The site on this bacterial YhcH/YjgK/YiaL family protein poses a problem of mixed charge. Acidic and basic side chains lie close together on its strands and loops, among a few aromatic and aliphatic ones, so a binder group that complements one residue may repel its neighbour.

The target sequence is: MIIDTLANMELYKDFNEKIYKGLTFLKETDVATLPVGRYDIDGDAVFALVQEYETKPLDECRWEAHYKYTDIQYVVQGAEQMGYTNIAGTTKTEDRPADDVYFLVAVGDLLQVKEGFFAVFTPEDAHMPGIAIEEPKPIKKVVIKVAL

The starting antibody Fv is: VH: EVQLQQSGPELVQPGASVKISCKTSGYTFTNDDMHWVKQSHGKSLEWIGGINPRYGLTSYKQSFKDKATLTVDKSSSTAYMELNSLTSEDSAVYYCATGQFDYWGQGTLVTVSA VL: DILLTQSPAILSVSPGERVSFSCRASQSVDNYLHWFQQRINGSPRLLIEYASKLASGIPSRFSGSGSGTDFTLTINSVESEDIADYYCQQNWDKPLTFGSGTKLEIK

All structures and outcomes here come from computational prediction, and none is measured. Numbering is sequential along each chain rather than following an antibody scheme. Binder residues are labelled heavy or light, and all others are the target's. Each design modifies the running best, initially the starting Fv.

## Design 1: heavy 99, light 32

With G to L at heavy position 99 and Y to D at light position 32, computed binding goes down sharply. In CDR-L1, light Y32 hydrogen-bonds to D95 and lies against D95 and P97, whereas aspartate only grazes P97 and brings negative charge toward an acid. The CDR-H3 leucine reaches R96, but the salt bridge from heavy D33 to that arginine disappears. Either mutation could be responsible, and neither is kept.

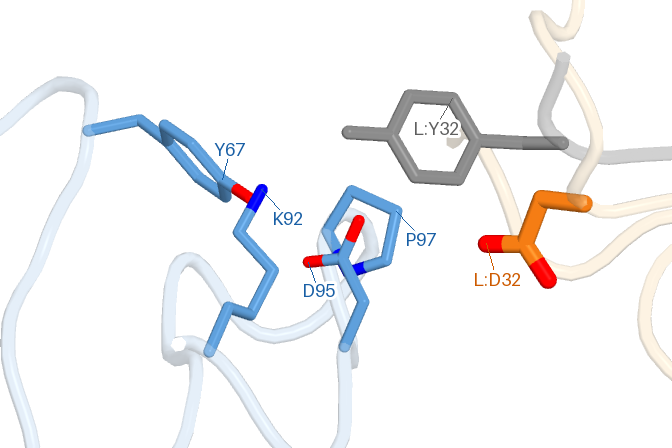
Y to D at light position 32 near target Y67, K92, D95 and P97, with the old side chain gray, the new one orange and target residues blue. Dashes in these pictures mark polar contacts in a single prediction; some don't hold up in repeat predictions, and the text doesn't count them.

## Design 2: heavy 32, light 91

Predicted affinity is lower after D to S at heavy position 32 and N to H at light position 91. Serine gives up the CDR-H1 salt bridge to R96, though it also removes a charge near E94. In CDR-L3, histidine loses the hydrogen bonds light N91 makes to the backbone of D95 and A98. These losses probably outweigh the relief from repulsion, and the starting Fv stays.

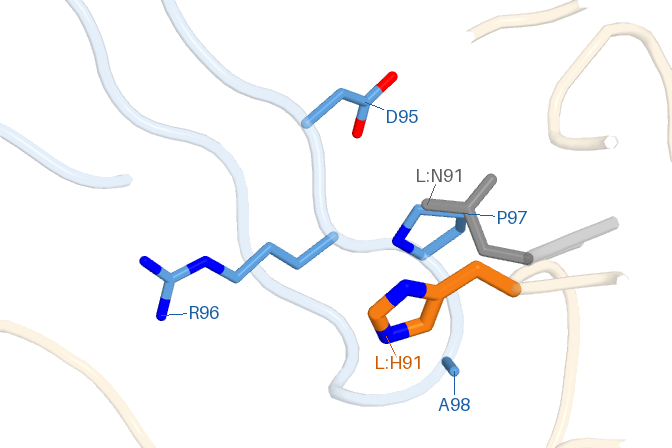
N to H at light position 91, beside target D95, R96, P97 and A98.

## Design 3: heavy 54 and 100

R to Y at heavy position 54, together with Q to L at heavy position 100, makes computed binding go up. The CDR-H2 arginine rests against Y53 and K56, placing like charges together. Tyrosine keeps those contacts without the repulsion, adds E54 and hydrogen-bonds to its backbone. In CDR-H3, leucine touches R96 as well as E94, plausibly using the hydrocarbon portions of their side chains. Both mutations enter the running best, their separate contributions unknown.

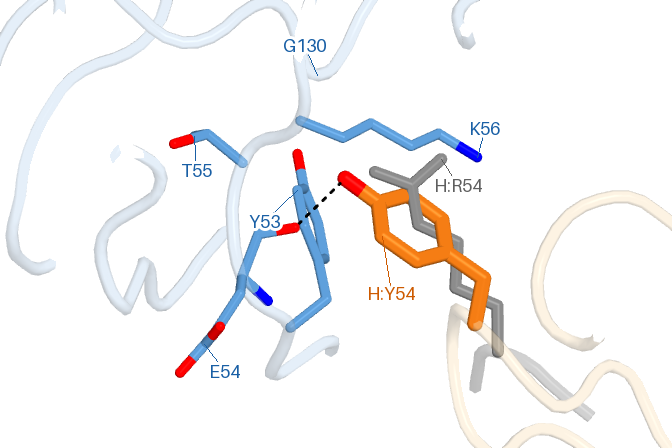
R to Y at heavy position 54, with target Y53, E54, T55 and K56.

## Design 4: light 91 and 92

Next come N to P at light position 91 and W to K at light position 92, and predicted affinity is higher. In the running best, both CDR-L3 positions hydrogen-bond to A98 backbone to backbone, and they still do afterward. Lysine gives up the tryptophan's contact with P97. Proline might steady the loop, but the contacts do not explain the gain. Both mutations carry forward.

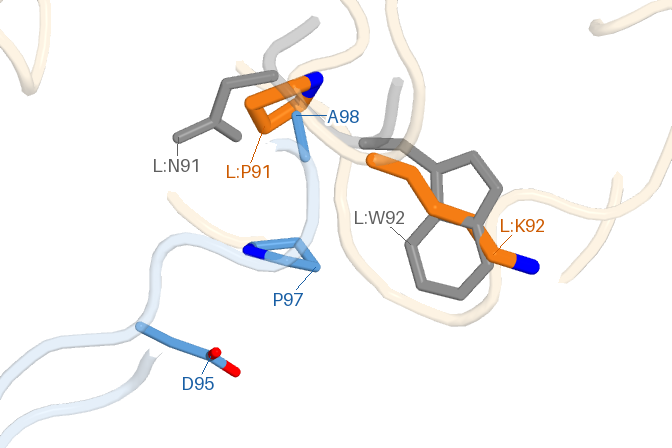
N to P at light position 91 and W to K at light position 92, near target D95, P97 and A98.

## Design 5: heavy 54, light 92

Computed binding is essentially unchanged by Y to F at heavy position 54 and K to D at light position 92. Phenylalanine covers Y53, E54 and K56 without the hydrogen bond, suggesting that the ring matters more than the hydroxyl. Light 92 keeps its backbone link to A98 despite the charge reversal, and heavy N31 picks up a bond to the E60 backbone. The running best stays.

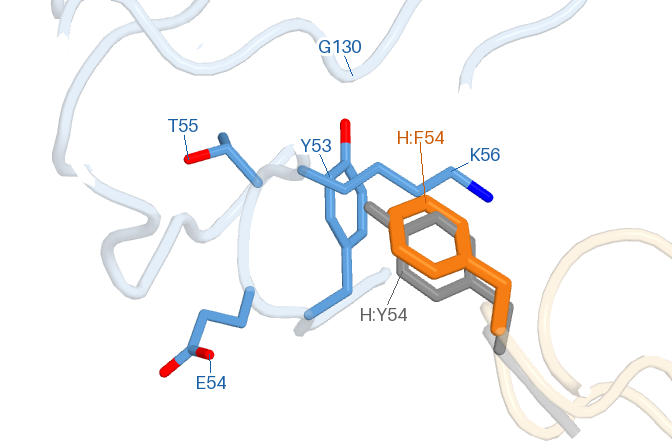
Y to F at heavy position 54, alongside target Y53, E54 and K56.

## Design 6: heavy 57, light 91

Combining L to E at heavy position 57 with P to V at light position 91 gives higher predicted affinity. The CDR-H2 leucine leans on G37, L49 and Q51. Glutamate trades that packing for a hydrogen bond to Q51, whose amide is a natural donor for a carboxylate. Valine loses proline's backbone bond to A98 and only brushes the target. The Q51 bond is the visible gain, though not a proven cause, and this becomes the running best.

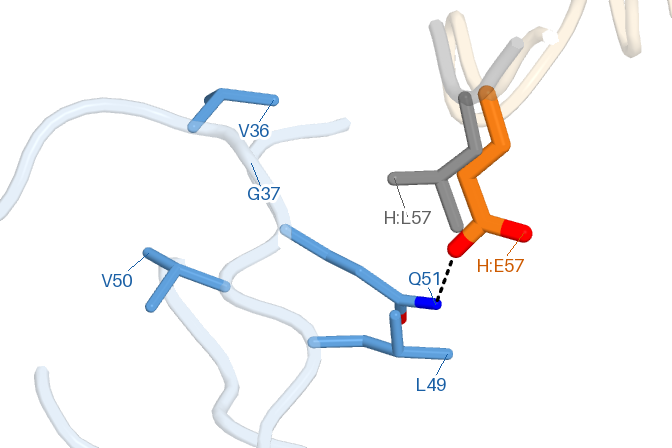
L to E at heavy position 57, near target G37, L49 and Q51.

## Design 7: heavy 31, light 96

N to Y at heavy position 31 and L to R at light position 96 leave predicted affinity about level. In CDR-H1, a hydrogen bond to K56 gives way to packing against K56 and E60 and a bond to E60. The CDR-L3 arginine forms a salt bridge with D99, where leucine merely skims A98. However, heavy E57 lets go of Q51, so gains and losses may cancel. Neither mutation is adopted.

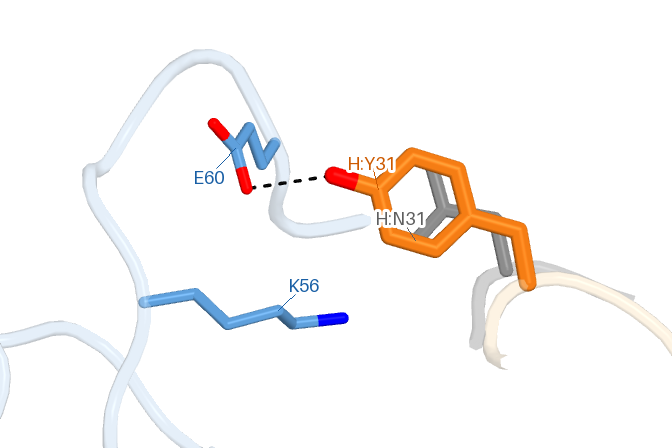
N to Y at heavy position 31, with target K56 and E60.

## Design 8: heavy 99 and 100

Computed binding goes down with G to Y at heavy position 99 and L to I at heavy position 100. Tyrosine lies against R96, which glycine hardly reaches, but isoleucine fails to hold the leucine's contacts with E94 and R96. Its branch nearer the backbone may fit poorly, or the tyrosine may displace it. The pair is dropped.

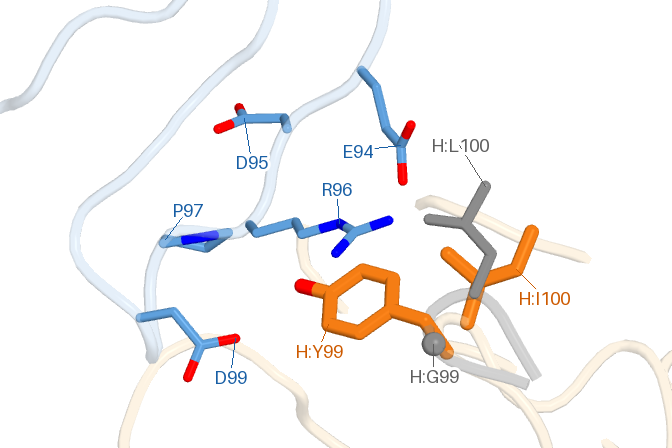
G to Y at heavy position 99 and L to I at heavy position 100, near target E94, R96 and D99.

## Design 9: heavy 31 and 55

When N to Y at heavy position 31 accompanies Y to S at heavy position 55, predicted affinity is much lower. Heavy Y31 again bonds to E60, now without touching K56. Serine is too small to replace the CDR-H2 ring on Q51 and Y53, and the heavy E57 bond also goes. Since heavy Y31 is tolerated in design 7, losing the ring is the likelier cause. The running best is unchanged.

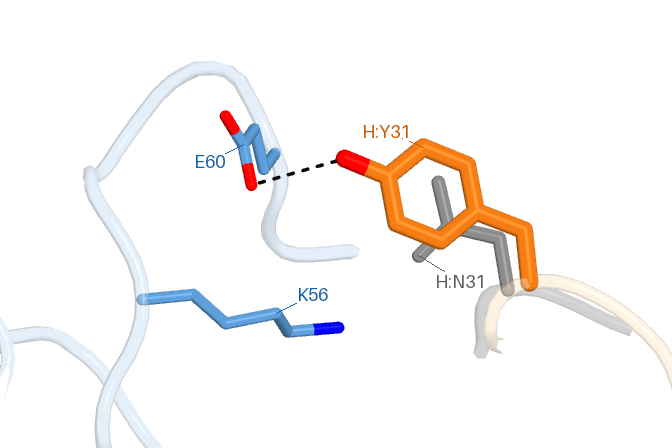
N to Y at heavy position 31, shown against target K56 and E60.

## Design 10: heavy 31, light 32

N to W at heavy position 31 plus Y to L at light position 32 sends computed binding down. Tryptophan swaps the K56 hydrogen bond for contact with E60 and R62, including a backbone bond to R62. Leucine keeps P97 but abandons D95, and heavy D32 sits close to the like-charged E94. The new packing apparently cannot cover these costs, so both are discarded.

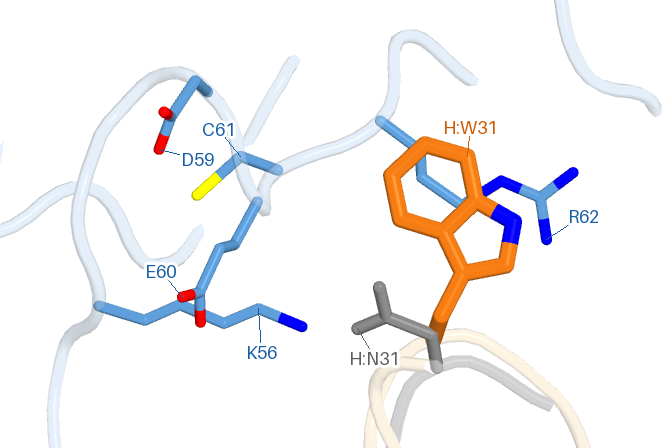
N to W at heavy position 31, beside target K56, E60 and R62.

## Design 11: heavy 31 and 99

The mutations are N to V at heavy position 31 and G to Y at heavy position 99, and predicted affinity is lower. Valine cannot hydrogen-bond to K56 and finds no lasting partner. Tyrosine contacts R96 and bonds to D99, but heavy D33 and heavy L100 both lose R96. As in design 1, a side chain at heavy 99 seems to compete with existing contacts. Neither is retained.

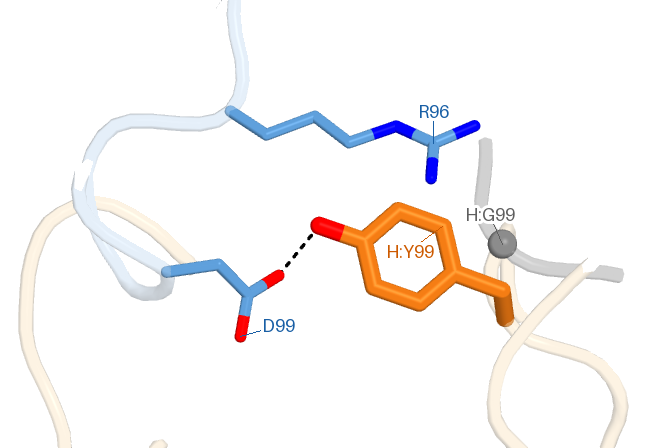
G to Y at heavy position 99, with target R96 and D99.

## Design 12: heavy 55, light 32

Computed binding drops on changing Y to F at heavy position 55 and Y to K at light position 32. Phenylalanine preserves the packing on Q51 and Y53, yet the heavy E57 bond to Q51 is lost. Lysine forms a salt bridge with D95 and touches P97, but lacks the ring that covers D95. Charge complementarity is evidently not enough in this pairing, and the running best stands.

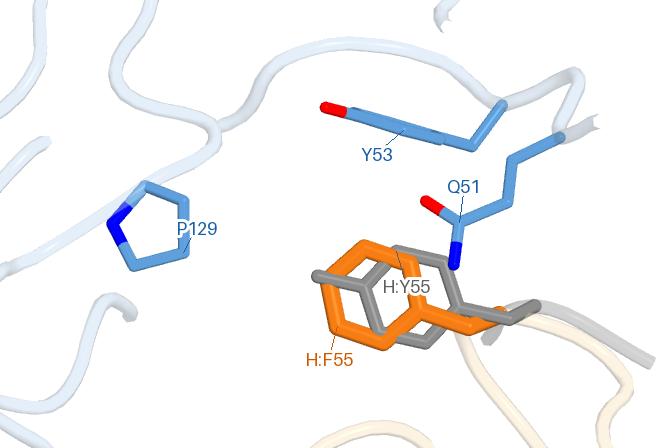
Y to F at heavy position 55, near target Q51, Y53 and P129.

## Design 13: heavy 99 and 100

G to S at heavy position 99 with L to P at heavy position 100 yields lower predicted affinity. Serine adds a hydrogen bond to R96, while proline keeps E94 but loses R96. Heavy D32 gains a salt bridge to R62 while also nearing E94. Replacing a flexible glycine and adding a rigid proline may distort this short loop, and the pair is set aside.

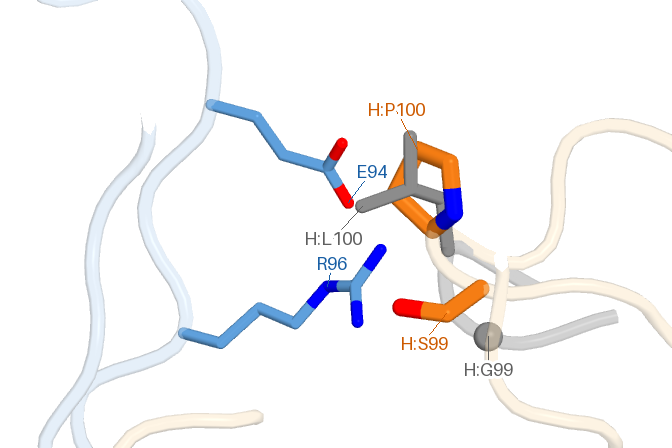
G to S at heavy position 99 and L to P at heavy position 100, beside target E94 and R96.

## Design 14: light 50 and 91

After Y to M at light position 50 and V to R at light position 91, computed binding holds roughly steady. Methionine loses the CDR-L2 tyrosine's packing on D95 and its bond to that residue's backbone. Arginine, like valine, only skirts P97 and A98. Light Y50 may thus be dispensable, unless the arginine compensates in a way the contacts do not show. The running best remains.

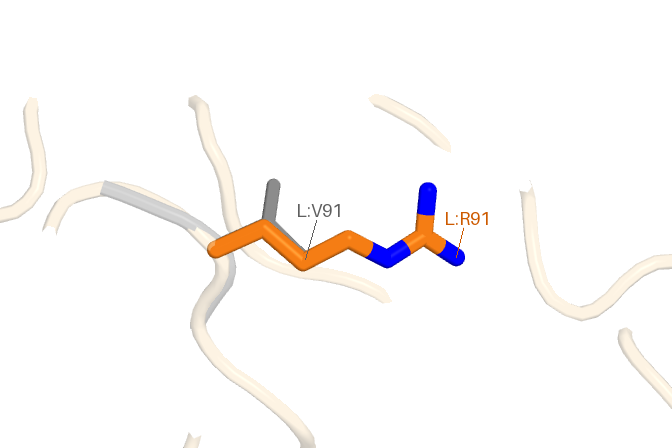
V to R at light position 91, with no target residue close enough to be drawn.

## Design 15: light 32 and 50

Predicted affinity falls with Y to L at light position 32 and Y to E at light position 50. Both tyrosines hydrogen-bond to D95 and rest against it. Leucine retains only P97, and glutamate, a poor match for an aspartate, scarcely meets D95. Leaving that residue largely unpartnered probably explains the drop, and neither mutation is kept.

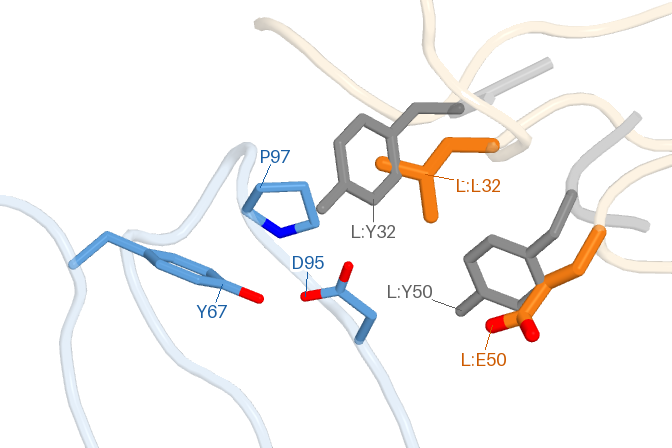
Y to L at light position 32 and Y to E at light position 50, near target Y67, D95 and P97.

## Design 16: heavy 55, light 93

With Y to T at heavy position 55 and D to Y at light position 93, computed binding goes down. Threonine reaches Q51 but not Y53, and the heavy E57 bond vanishes, as with every replacement of heavy Y55. Light 93, in CDR-L3, has only marginal contact before and after, which points toward the heavy mutation. Both are left behind.

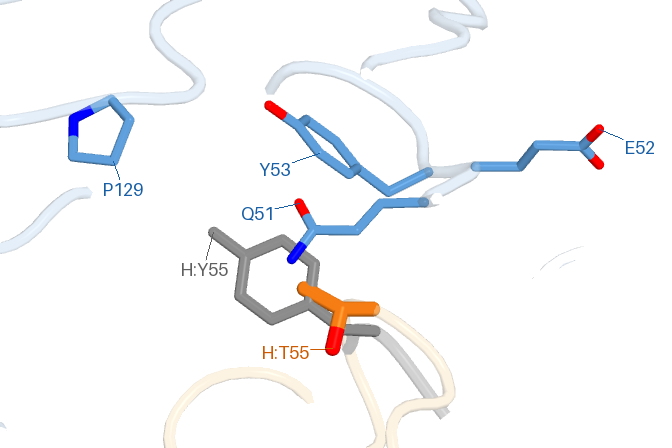
Y to T at heavy position 55, beside target Q51, E52 and Y53.

## Design 17: light 32 and 93

Y to W at light position 32 and D to P at light position 93 give lower predicted affinity. Tryptophan still covers D95 and P97 but makes no hydrogen bond to D95, so an aromatic ring alone may not suffice. Proline hardly contacts the target, though it could alter the loop. The running best is retained.

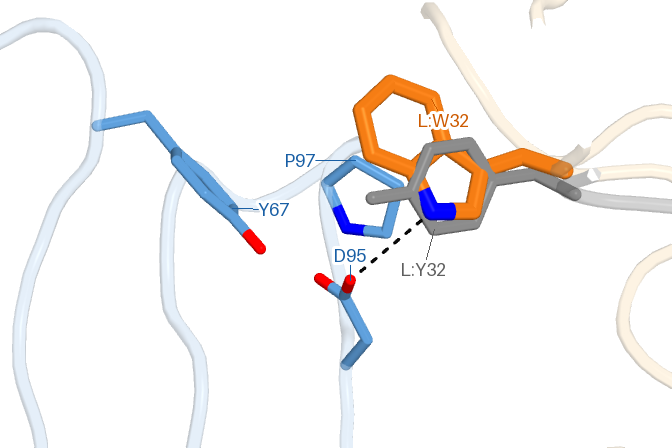
Y to W at light position 32, with target Y67, D95 and P97.

## What the target asks of a binder

Design 6 is the overall best, with a confidently modelled interface and much higher predicted affinity than the start. It carries heavy Y54, E57 and L100 with light V91 and K92.

Its sequence is: VH: EVQLQQSGPELVQPGASVKISCKTSGYTFTNDDMHWVKQSHGKSLEWIGGINPYYGETSYKQSFKDKATLTVDKSSSTAYMELNSLTSEDSAVYYCATGLFDYWGQGTLVTVSA VL: DILLTQSPAILSVSPGERVSFSCRASQSVDNYLHWFQQRINGSPRLLIEYASKLASGIPSRFSGSGSGTDFTLTINSVESEDIADYYCQQVKDKPLTFGSGTKLEIK

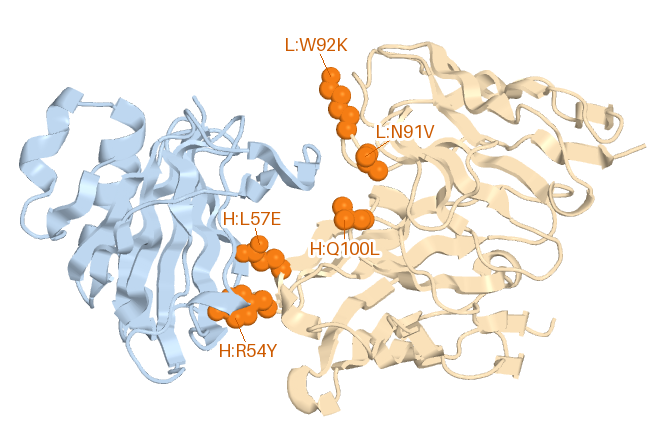
The final complex, with the target pale blue, the binder pale orange and side chains that differ from the start as orange spheres.

Because mutations come in pairs, preferences at single positions are inferences. Along the strand from Q51 toward K56, the predictions favor an uncharged aromatic ring at heavy 54, tyrosine at heavy 55 and glutamate at heavy 57 to bond with Q51. Heavy N31 supplies a polar partner for K56, and no tested replacement yields a computed gain.

Around R96, they favor the acids at heavy 32 and 33, leucine at heavy 100 and glycine at heavy 99. D95 and P97 are best served by tyrosine at light 32, which combines packing with a hydrogen bond. Light Y50 and the salt bridge from light K94 to D99 add support, while light 91 and 92 accept varied side chains.

The predictions argue against shrinking heavy 55, replacing light Y32, adding a side chain at heavy 99 or aiming acids at D95. On this crowded, charged surface, an added contact can come at the expense of an existing one.